Engineer: What part of the target does this binder cover?

Analyst: The target is the thiol:disulfide interchange protein DsbD N-terminal domain-containing protein from an Acidobacteriaceae bacterium. The binder covers two loop stretches and a few neighbouring strand residues. That surface is mixed: greasy and aromatic side chains, a cysteine, several arginines and exposed backbone. Every structure and every binding effect discussed here is computed; none has been measured.

Engineer: These are the two chains we start from.
Target sequence: MLLYAVCLTCLPCWCLAQQNKLVVNPPDPITVKRGAAATQVLKVTVLPGFHVNSDKPKAEYVIPLRLTWSDGPVEVKSVVFPKPEEIKVGPDLLTVFTGSFEIRTDLKAADNAAAGSATLNGKLRYQACSNDMCFRPASIDIHVPVVIE
Starting binder sequence: MYKYEVDSKDIDFDKAIELVKEIKGILRLHKINDEDYKVVLYAKSEEELEKLLKELGVKYVKQ

A model of the two together, with the target as the first chain:
């Protein structure tokens, strides 16, 4: 089997992306008829060894998971998070999400919405922690292709 | 554990992460408002906390 290491190009394309502790799958496109409702499903994975704070933490000083949608081609009716876990970290009782979960957004296209292709834009802000370390809060931009018929 | 709170804007956060790992301490964040937060540093001894704060350039008054 021949080697693939070709050319030691040495061009470091270093993928020095700051590693996120939370990954969002690219959203599937949504098709919705004018006047109809649809549900957007955002698939989210928290990396092993980490947790993120829930959307409704018990204490005010906790930085919550928050999904915010910008004004766009459809009306956002509600955003629904799953039931969080409770964990104890030192003296704190936290509500968190771990592993893979879904955030569901109920949408409605107006009766007079313009037909065609558009994008629904959102931002997911989160704070991930391991057992000992909390990391800088971060945001992920969300772009959902929408086709209104 | 011994703790110290400092505004996140007043320290090098990445350095704080590394230093707290070295002493096997704890680092948490406490929200001040929607955009600002404090870093809460925990160490097992006052000596370790003082060393941590000194290395971070934090000037503090002993309580």
């Amino acid at each position: 089997m021949l080697l693939y290491a070709v050319c030691l190009t040495c061009l470091p394309c270093w993928c020095l992306a700051q590693q996120n502790k939370l990954v969002v799958n690219p959203p599937d496109p949504i098709t919705v008829k004018r006047g109809a409702a649809a549900t957007q499903v955002l698939k989210v994975t928290v990396l092993p060894g980490f947790h993120v704070n829930s959307d409704k933490p018990k204490a005010e000083y906790v930085i919550p998971l928050r999904l915010t949608w910008s004004d766009g081609p459809v009306e956002v009716k509600s955003v629904v998070f799953p039931k969080p876990e409770e964990i104890k970290v030192g003296p704190d009782l936290l509500t968190v999400f771990t592993g893979s979960f879904e955030i569901r957004t109920d949408l409605k296209a107006a009766d007079n919405a313009a037909a065609g292709s558009a994008t629904l834009n959102g931002k997911l802000r989160y704070q991930a922690c391991s057992n000992d370390m909390c990391f800088r809060p971060a945001s992920i931009d969300i772009h959902v292709p929408v086709v209104i018929e | 554990m011994y703790k110290y709170e400092v505004d996140s804007k007043d320290i090098d956060f990445d350095k704080a992460i590394e230093l707290v790992k070295e002493i096997k301490g704890i680092l948490r964040l406490h929200k001040i408002n929607d955009e600002d937060y404090k870093v809460v540093l925990y160490a097992k001894s006052e000596e370790e906390l003082e060393k941590l704060l000194k290395e971070l350039g934090v000037k503090y008054v002993k309580q």
What holds them together?

Analyst: Two binder segments do most of the work. On helix 1, Phe13 rests against the target's Phe135 and Arg136, Asp14 forms a salt bridge with Arg136, and Ile17, Val20 and Lys21 gather around Met133. On strand 2, the backbones of Leu27 and Lys31 hydrogen-bond with the target's backbone, Leu27 at Asp132 and Cys134, Lys31 at Tyr61. Between them, Leu29 touches Ile63, Gln127 and Pro137. Tyr37, on strand 3, also meets Ile63 and Pro137.

Engineer: Start with Leu29Phe/Asp34Asn, one swap mid-strand and one in the loop that follows. How does it fare?

Analyst: It ranks far lower, so the working design is unchanged. Leu29 had its three target contacts, and Asp34 a backbone hydrogen bond to Arg125. The model finds no reliable placement for the variant, so neither replacement has contacts to read. Phenylalanine's bulk may be a poor fit at 29, but the two swaps are not separated.

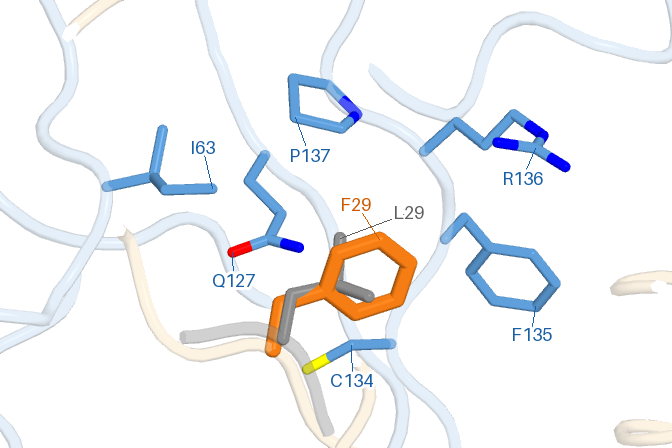
Close-up of Leu29Phe with the target's Ile63, Gln127, Cys134, Phe135, Arg136 and Pro137; the old side chain is gray, the new one orange and the target blue. Each close-up shows one of several predicted models, with close polar atoms joined by dashes; the text follows the consensus of the predictions, so the two can differ.

Engineer: Next, Ile17Ser/Tyr37Ile, which touches helix 1 and strand 3.

Analyst: Predicted affinity decreases sharply, and both swaps are dropped. Ile17 lay against Met133 and Phe135; Ser17 keeps only a faint contact with Met133. Ile37 still reaches Ile63 and Pro137, as Tyr37 did, yet Leu29 loses those same two residues and Asp34 loses its backbone hydrogen bond to Arg125. New contacts from Leu29 to Cys134 and from Tyr42 to Pro91 don't make up for this. Serine is small and polar, which probably suits greasy Met133 poorly, though this pair can't show how much that matters.

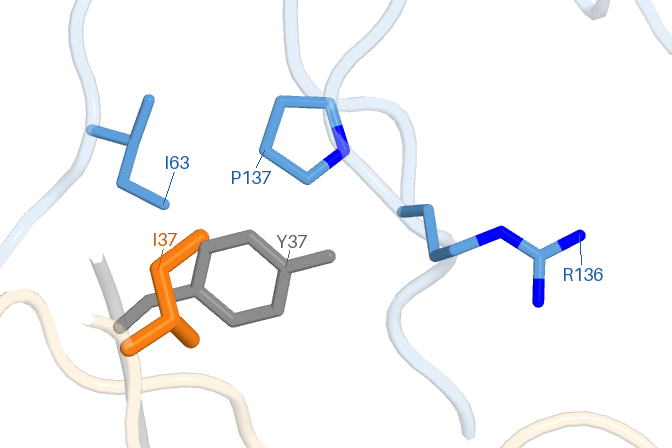
Close-up of Tyr37Ile with the target's Ile63, Arg136 and Pro137.

Engineer: Then a set of greasy swaps: Val20Phe/Ile26Phe/Leu29Ile/Lys31Ile, the first on helix 1 and the rest on strand 2.

Analyst: By the model, this variant is much less likely to bind, and the working design stands. Val20 had touched Met133, Ile26 had grazed Asp132, Leu29 had its usual three partners, and Lys31 had paired with Tyr61's backbone while lying along Tyr61 and Ile63. No dependable pose remains to show what replaces them. With four swaps at once, the blame can't be assigned.

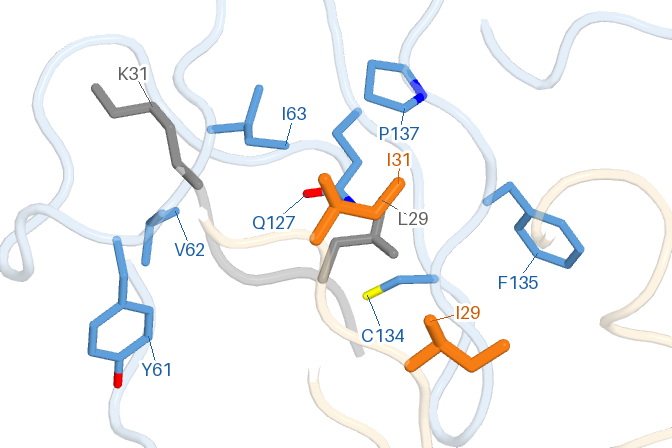
Close-up of Lys31Ile and Leu29Ile, with the variant laid onto the earlier design's pose, beside the target's Tyr61, Val62, Ile63, Gln127, Cys134, Phe135 and Pro137.

Engineer: What about Tyr37Ile alone?

Analyst: It is predicted to impair binding severely, so Tyr37 stays. This isolates the strand 3 swap from the earlier pair. Ile37 still touches Ile63 and Pro137, but Leu29 again loses both, and Asp34 again loses its hydrogen bond to Arg125. The likely reading is that the larger aromatic ring helps hold neighbouring binder residues in place, beyond its own contacts.

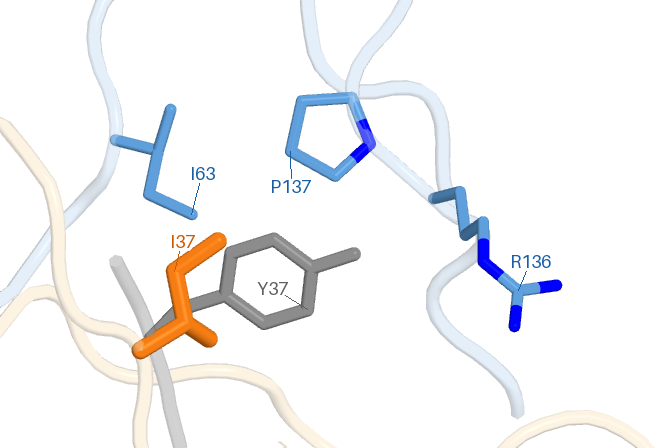
Close-up of Tyr37Ile as a single swap, with the target's Ile63, Arg136 and Pro137.

Engineer: Now Lys21Ile/Lys31His, taking one lysine from helix 1 and one from strand 2.

Analyst: The variant ranks far below the working design, and both lysines remain. Lys21 had lain against Met133, and Lys31 had combined backbone hydrogen bonding at Tyr61 with side-chain contact to Tyr61 and Ile63. The variant's placement is too uncertain to say what Ile21 or His31 does, and nothing here tells the two apart.

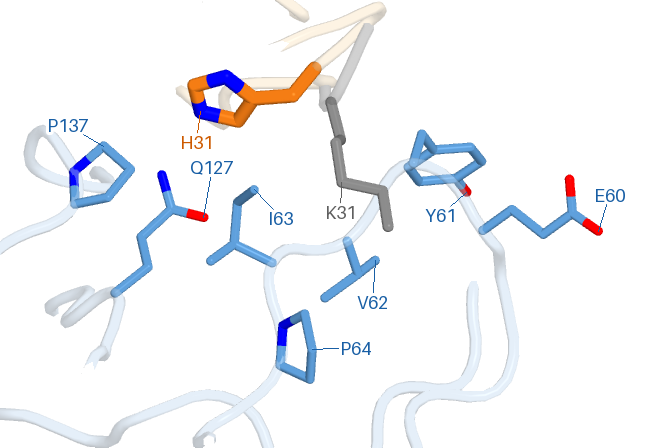
Close-up of Lys31His with the target's Glu60, Tyr61, Val62, Ile63, Pro64, Gln127 and Pro137.

Engineer: Arg28Trp/Leu29Phe puts two aromatic side chains next to each other on strand 2.

Analyst: Predicted affinity falls a long way, and neither is kept. Arg28 had rested on Cys134, beside Leu29's contacts with Ile63, Gln127 and Pro137. Again there is no trustworthy pose. Added bulk is a plausible problem, but the pair can't say at which position.

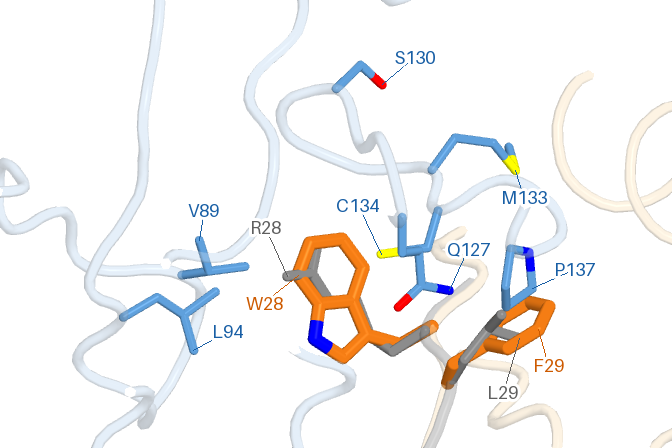
Close-up of Leu29Phe and Arg28Trp with the target's Val89, Leu94, Gln127, Ser130, Met133, Cys134 and Pro137.

Engineer: Consider Lys21Arg/His30Arg, which places an arginine on helix 1 and another on strand 2.

Analyst: It ranks higher, and both swaps join the working design. Arg21 makes only light contact with Met133 and Phe135, where Lys21 had a firmer hold on Met133. Arg30 stays against Tyr61, as His30 did, and Lys31 gains contact with Val62. Arginine's longer side chain may suit the aromatic Tyr61, but the pair alone doesn't say which swap matters.

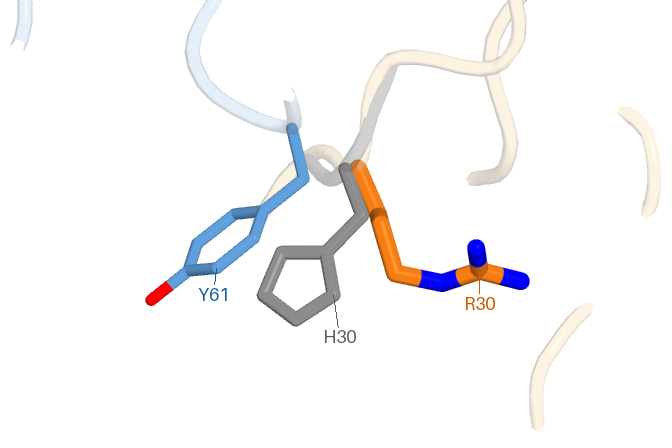
Close-up of His30Arg with the target's Tyr61.

Engineer: From that new base, Phe13Val/Ile26His: a smaller side chain on helix 1 and a polar ring on strand 2.

Analyst: The model rates it much less likely to bind, so Phe13 and Ile26 are retained. Phe13 had covered Phe135 and Arg136, and Ile26 had touched Asp132. The variant has no reliable pose. Valine lacks an aromatic ring and is smaller, so lost coverage is a reasonable suspicion, but Ile26His may be equally responsible.

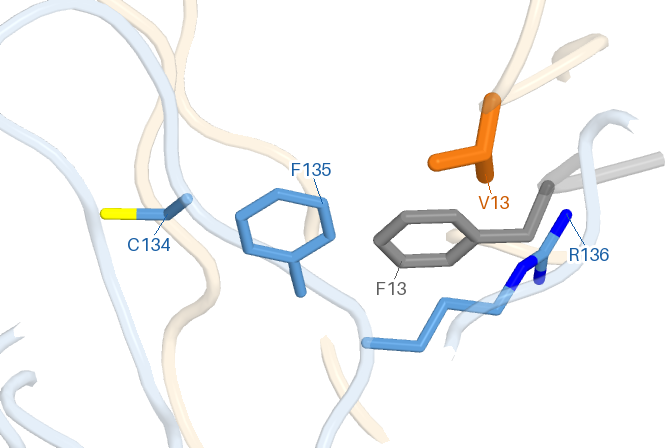
Close-up of Phe13Val with the target's Cys134, Phe135 and Arg136.

Engineer: Ile17Val is a gentler, single change on helix 1.

Analyst: It is predicted to impair binding, though not as drastically as many of the others, and Ile17 stays. Val17 keeps Met133 but loses Phe135. Valine is shorter than isoleucine, which probably explains the missing contact.

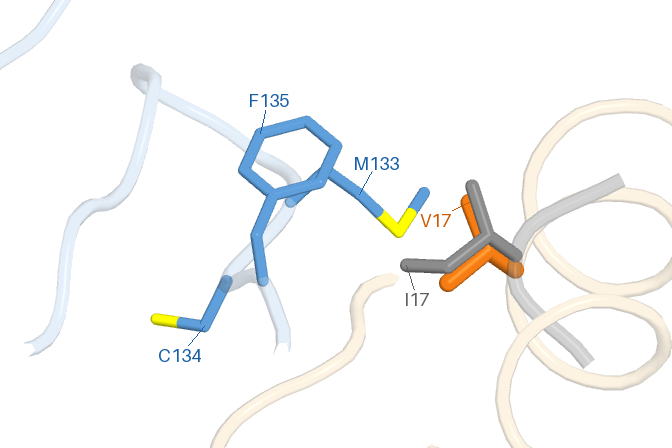
Close-up of Ile17Val with the target's Met133, Cys134 and Phe135.

Engineer: What if residue 21 goes back, with Arg21Lys on its own?

Analyst: The ranking is essentially unchanged, so Arg21 is kept. Arg21 only grazes Met133 and Phe135, and Lys21 only grazes Met133. Either positive side chain seems to serve here. That suggests His30Arg accounts for most of the earlier pair's predicted gain.

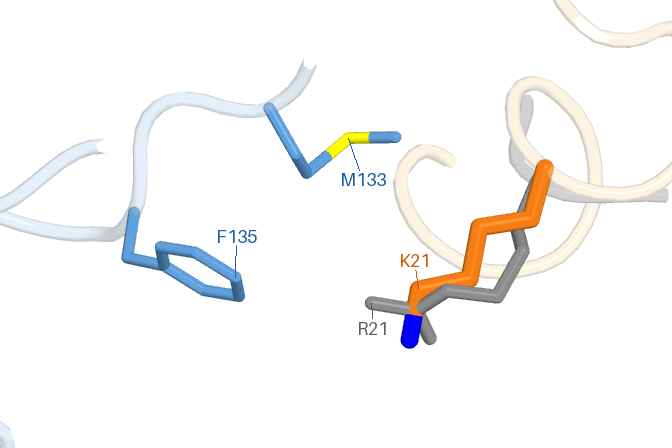
Close-up of Arg21Lys with the target's Met133 and Phe135.

Engineer: Leu29Glu puts a negative charge in the middle of strand 2.

Analyst: Predicted affinity drops steeply, and Leu29 remains. Its contacts with Ile63, Gln127 and Pro137 have no readable replacement, because the model can't place the variant with any certainty. As a single swap, this result does belong to position 29. A charged side chain beside Ile63 and Pro137 is probably unfavorable.

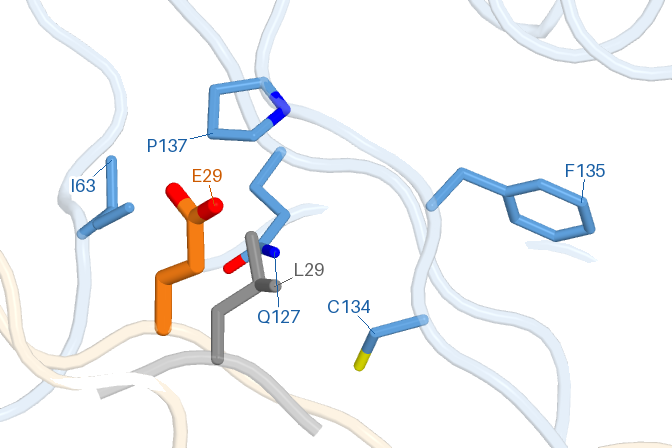
Close-up of Leu29Glu with the target's Ile63, Gln127, Cys134, Phe135 and Pro137.

Engineer: A broader one: Asp14Glu/Leu27Arg/Arg28Phe/Tyr37Arg, spread over helix 1 and strands 2 and 3.

Analyst: This variant ranks far lower, and none of its swaps carries forward. In the working design, Asp14 pairs with Arg136, Leu27 touches Met133 besides its backbone hydrogen bonds, Arg28's side chain hydrogen-bonds to the backbone of Asn131 and Asp132, and Tyr37 meets Ile63 and Pro137. All four sites change together and the pose is unreliable, so no single cause can be named.

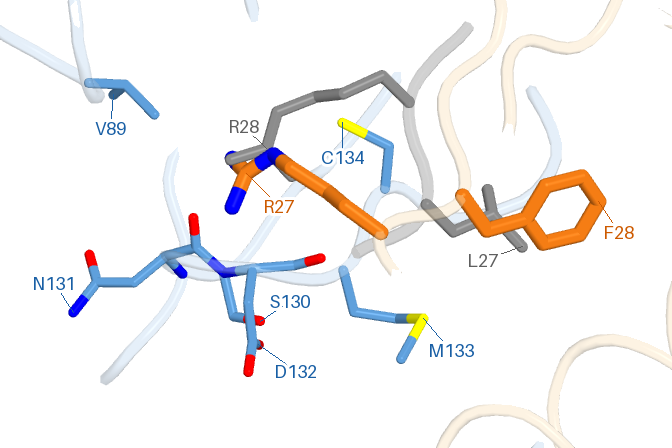
Close-up of Leu27Arg and Arg28Phe, with the variant laid onto the earlier design's pose, beside the target's Val89, Ser130, Asn131, Asp132, Met133 and Cys134.

Engineer: Back to position 29, with Leu29Ser alone.

Analyst: It is predicted to improve binding, and Ser29 enters the working design. Leu29's contacts with Ile63, Gln127 and Pro137 give way to a hydrogen bond with Gln127. A small hydroxyl side chain probably suits polar Gln127 better than a greasy one does.

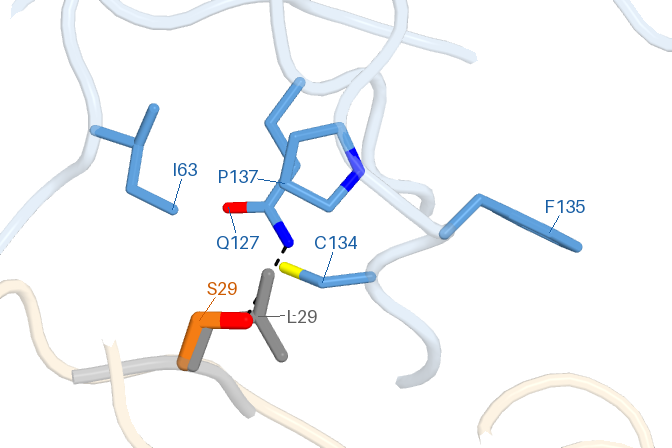
Close-up of Leu29Ser with the target's Ile63, Gln127, Cys134, Phe135 and Pro137.

Engineer: With Ser29 in place, try Phe13His/Lys38Leu, on helix 1 and strand 3.

Analyst: There is no real change in rank, so Phe13 and Lys38 stay for now. His13 keeps Phe135 and Arg136 and adds side-chain hydrogen bonds to the backbone of Cys134 and Arg136. Against that, Leu27 loses Met133. Residue 38 has no steady target contact in either form. The gain and loss may offset each other, though the contacts can't prove it.

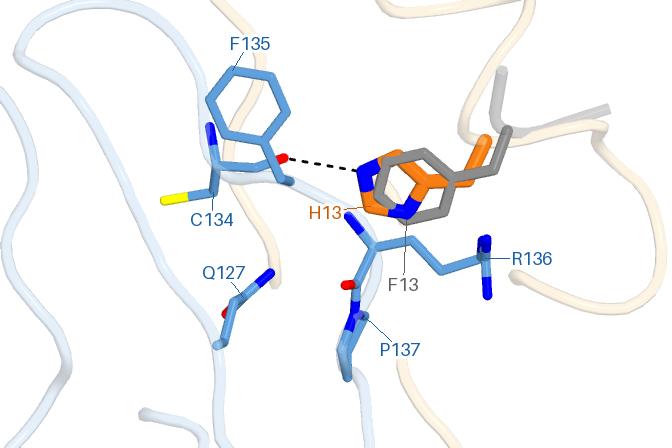
Close-up of Phe13His with the target's Gln127, Cys134, Phe135, Arg136 and Pro137.

Engineer: Gly25Asn/Leu27Trp/Arg28His/Ser29Ile changes the loop before strand 2 and three strand positions.

Analyst: By the model, it is far less likely to bind, and all four are rejected. At stake were Gly25's slight contact with Asp132, Leu27's backbone hydrogen bonds and Met133 contact, Arg28's hydrogen bonds to the backbone of Asn131 and Asp132, and Ser29's bond to Gln127. Isoleucine can't make that last side-chain bond, but without a dependable pose its share of the damage is unknown.

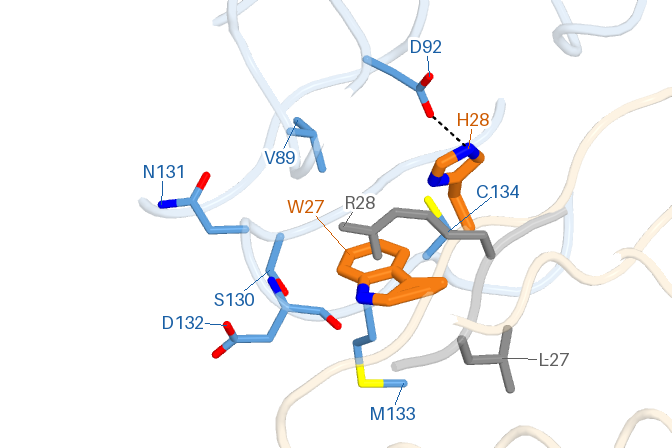
Close-up of Arg28His and Leu27Trp with the target's Val89, Asp92, Ser130, Asn131, Asp132, Met133 and Cys134.

Engineer: And Phe13His/Ile17Val/Ser29Thr/Glu35Asp, two swaps on helix 1, one on strand 2 and one in the loop after it?

Analyst: It ranks higher, and all four swaps are adopted. His13 keeps Phe135 and Arg136 and hydrogen-bonds to the backbone of Cys134 and Arg136. Val17 touches both Met133 and Phe135 here, and Thr29 preserves the hydrogen bond to Gln127. Glu35 had brushed Arg66 and Arg125; Asp35 has no steady contact. His13's added polar contacts may help, but the gain belongs to the set.

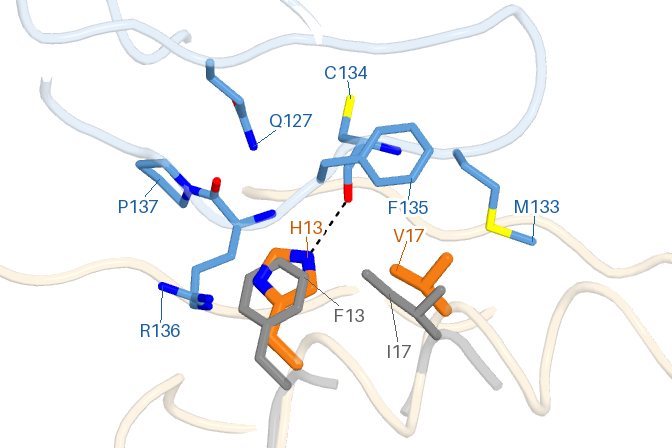
Close-up of Phe13His and Ile17Val with the target's Gln127, Met133, Cys134, Phe135, Arg136 and Pro137.

Engineer: So which design is best overall?

Analyst: That last variant, which ranks far higher than the starting binder. It carries Phe13His/Ile17Val/Lys21Arg/Leu29Thr/His30Arg/Glu35Asp.
Final binder sequence: MYKYEVDSKDIDHDKAVELVREIKGILRTRKINDDDYKVVLYAKSEEELEKLLKELGVKYVKQ

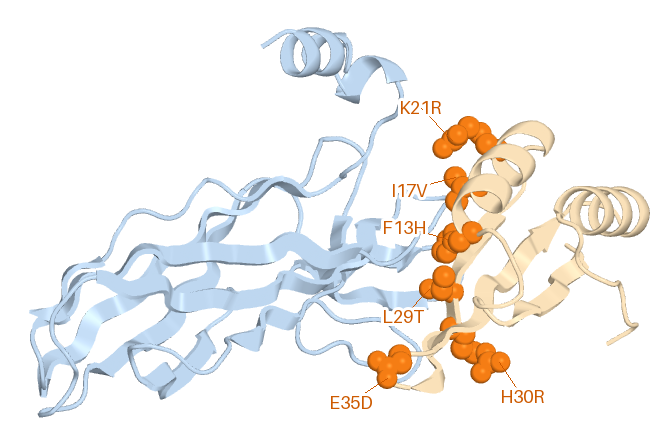
The whole final complex, with the target pale blue, the binder pale orange and the side chains that differ from the start shown as orange spheres.

Engineer: What does this target want from a binder?

Analyst: The predictions favor a small hydroxyl side chain at 29, facing Gln127. Serine improves the ranking alone, and threonine appears in the best set. Glutamate fails alone, while phenylalanine and isoleucine appear only in poorly ranked combinations. Keep tyrosine at 37, since isoleucine alone is heavily penalized.

At 30, arginine against Tyr61 looks favorable; at 21, lysine and arginine are nearly interchangeable. Position 13 favors a ring that can cover Phe135 and Arg136. Histidine adds polar contacts, but its separate benefit is unproven. Position 17 wants a greasy side chain reaching Met133 and Phe135. Valine ranks lower alone yet sits in the best set, so its value seems to depend on its surroundings.

Keep Asp14 for Arg136, Leu27 for Met133, Arg28 for the backbone at Asn131 and Asp132, and Lys31 beside Tyr61. Replacements there were tried only in combinations that ranked far lower, so caution is wiser than a firm rule. Above all, avoid bulk or negative charge at 29, and don't judge a swap only by its own contacts: Tyr37Ile keeps its own and still disturbs its neighbours.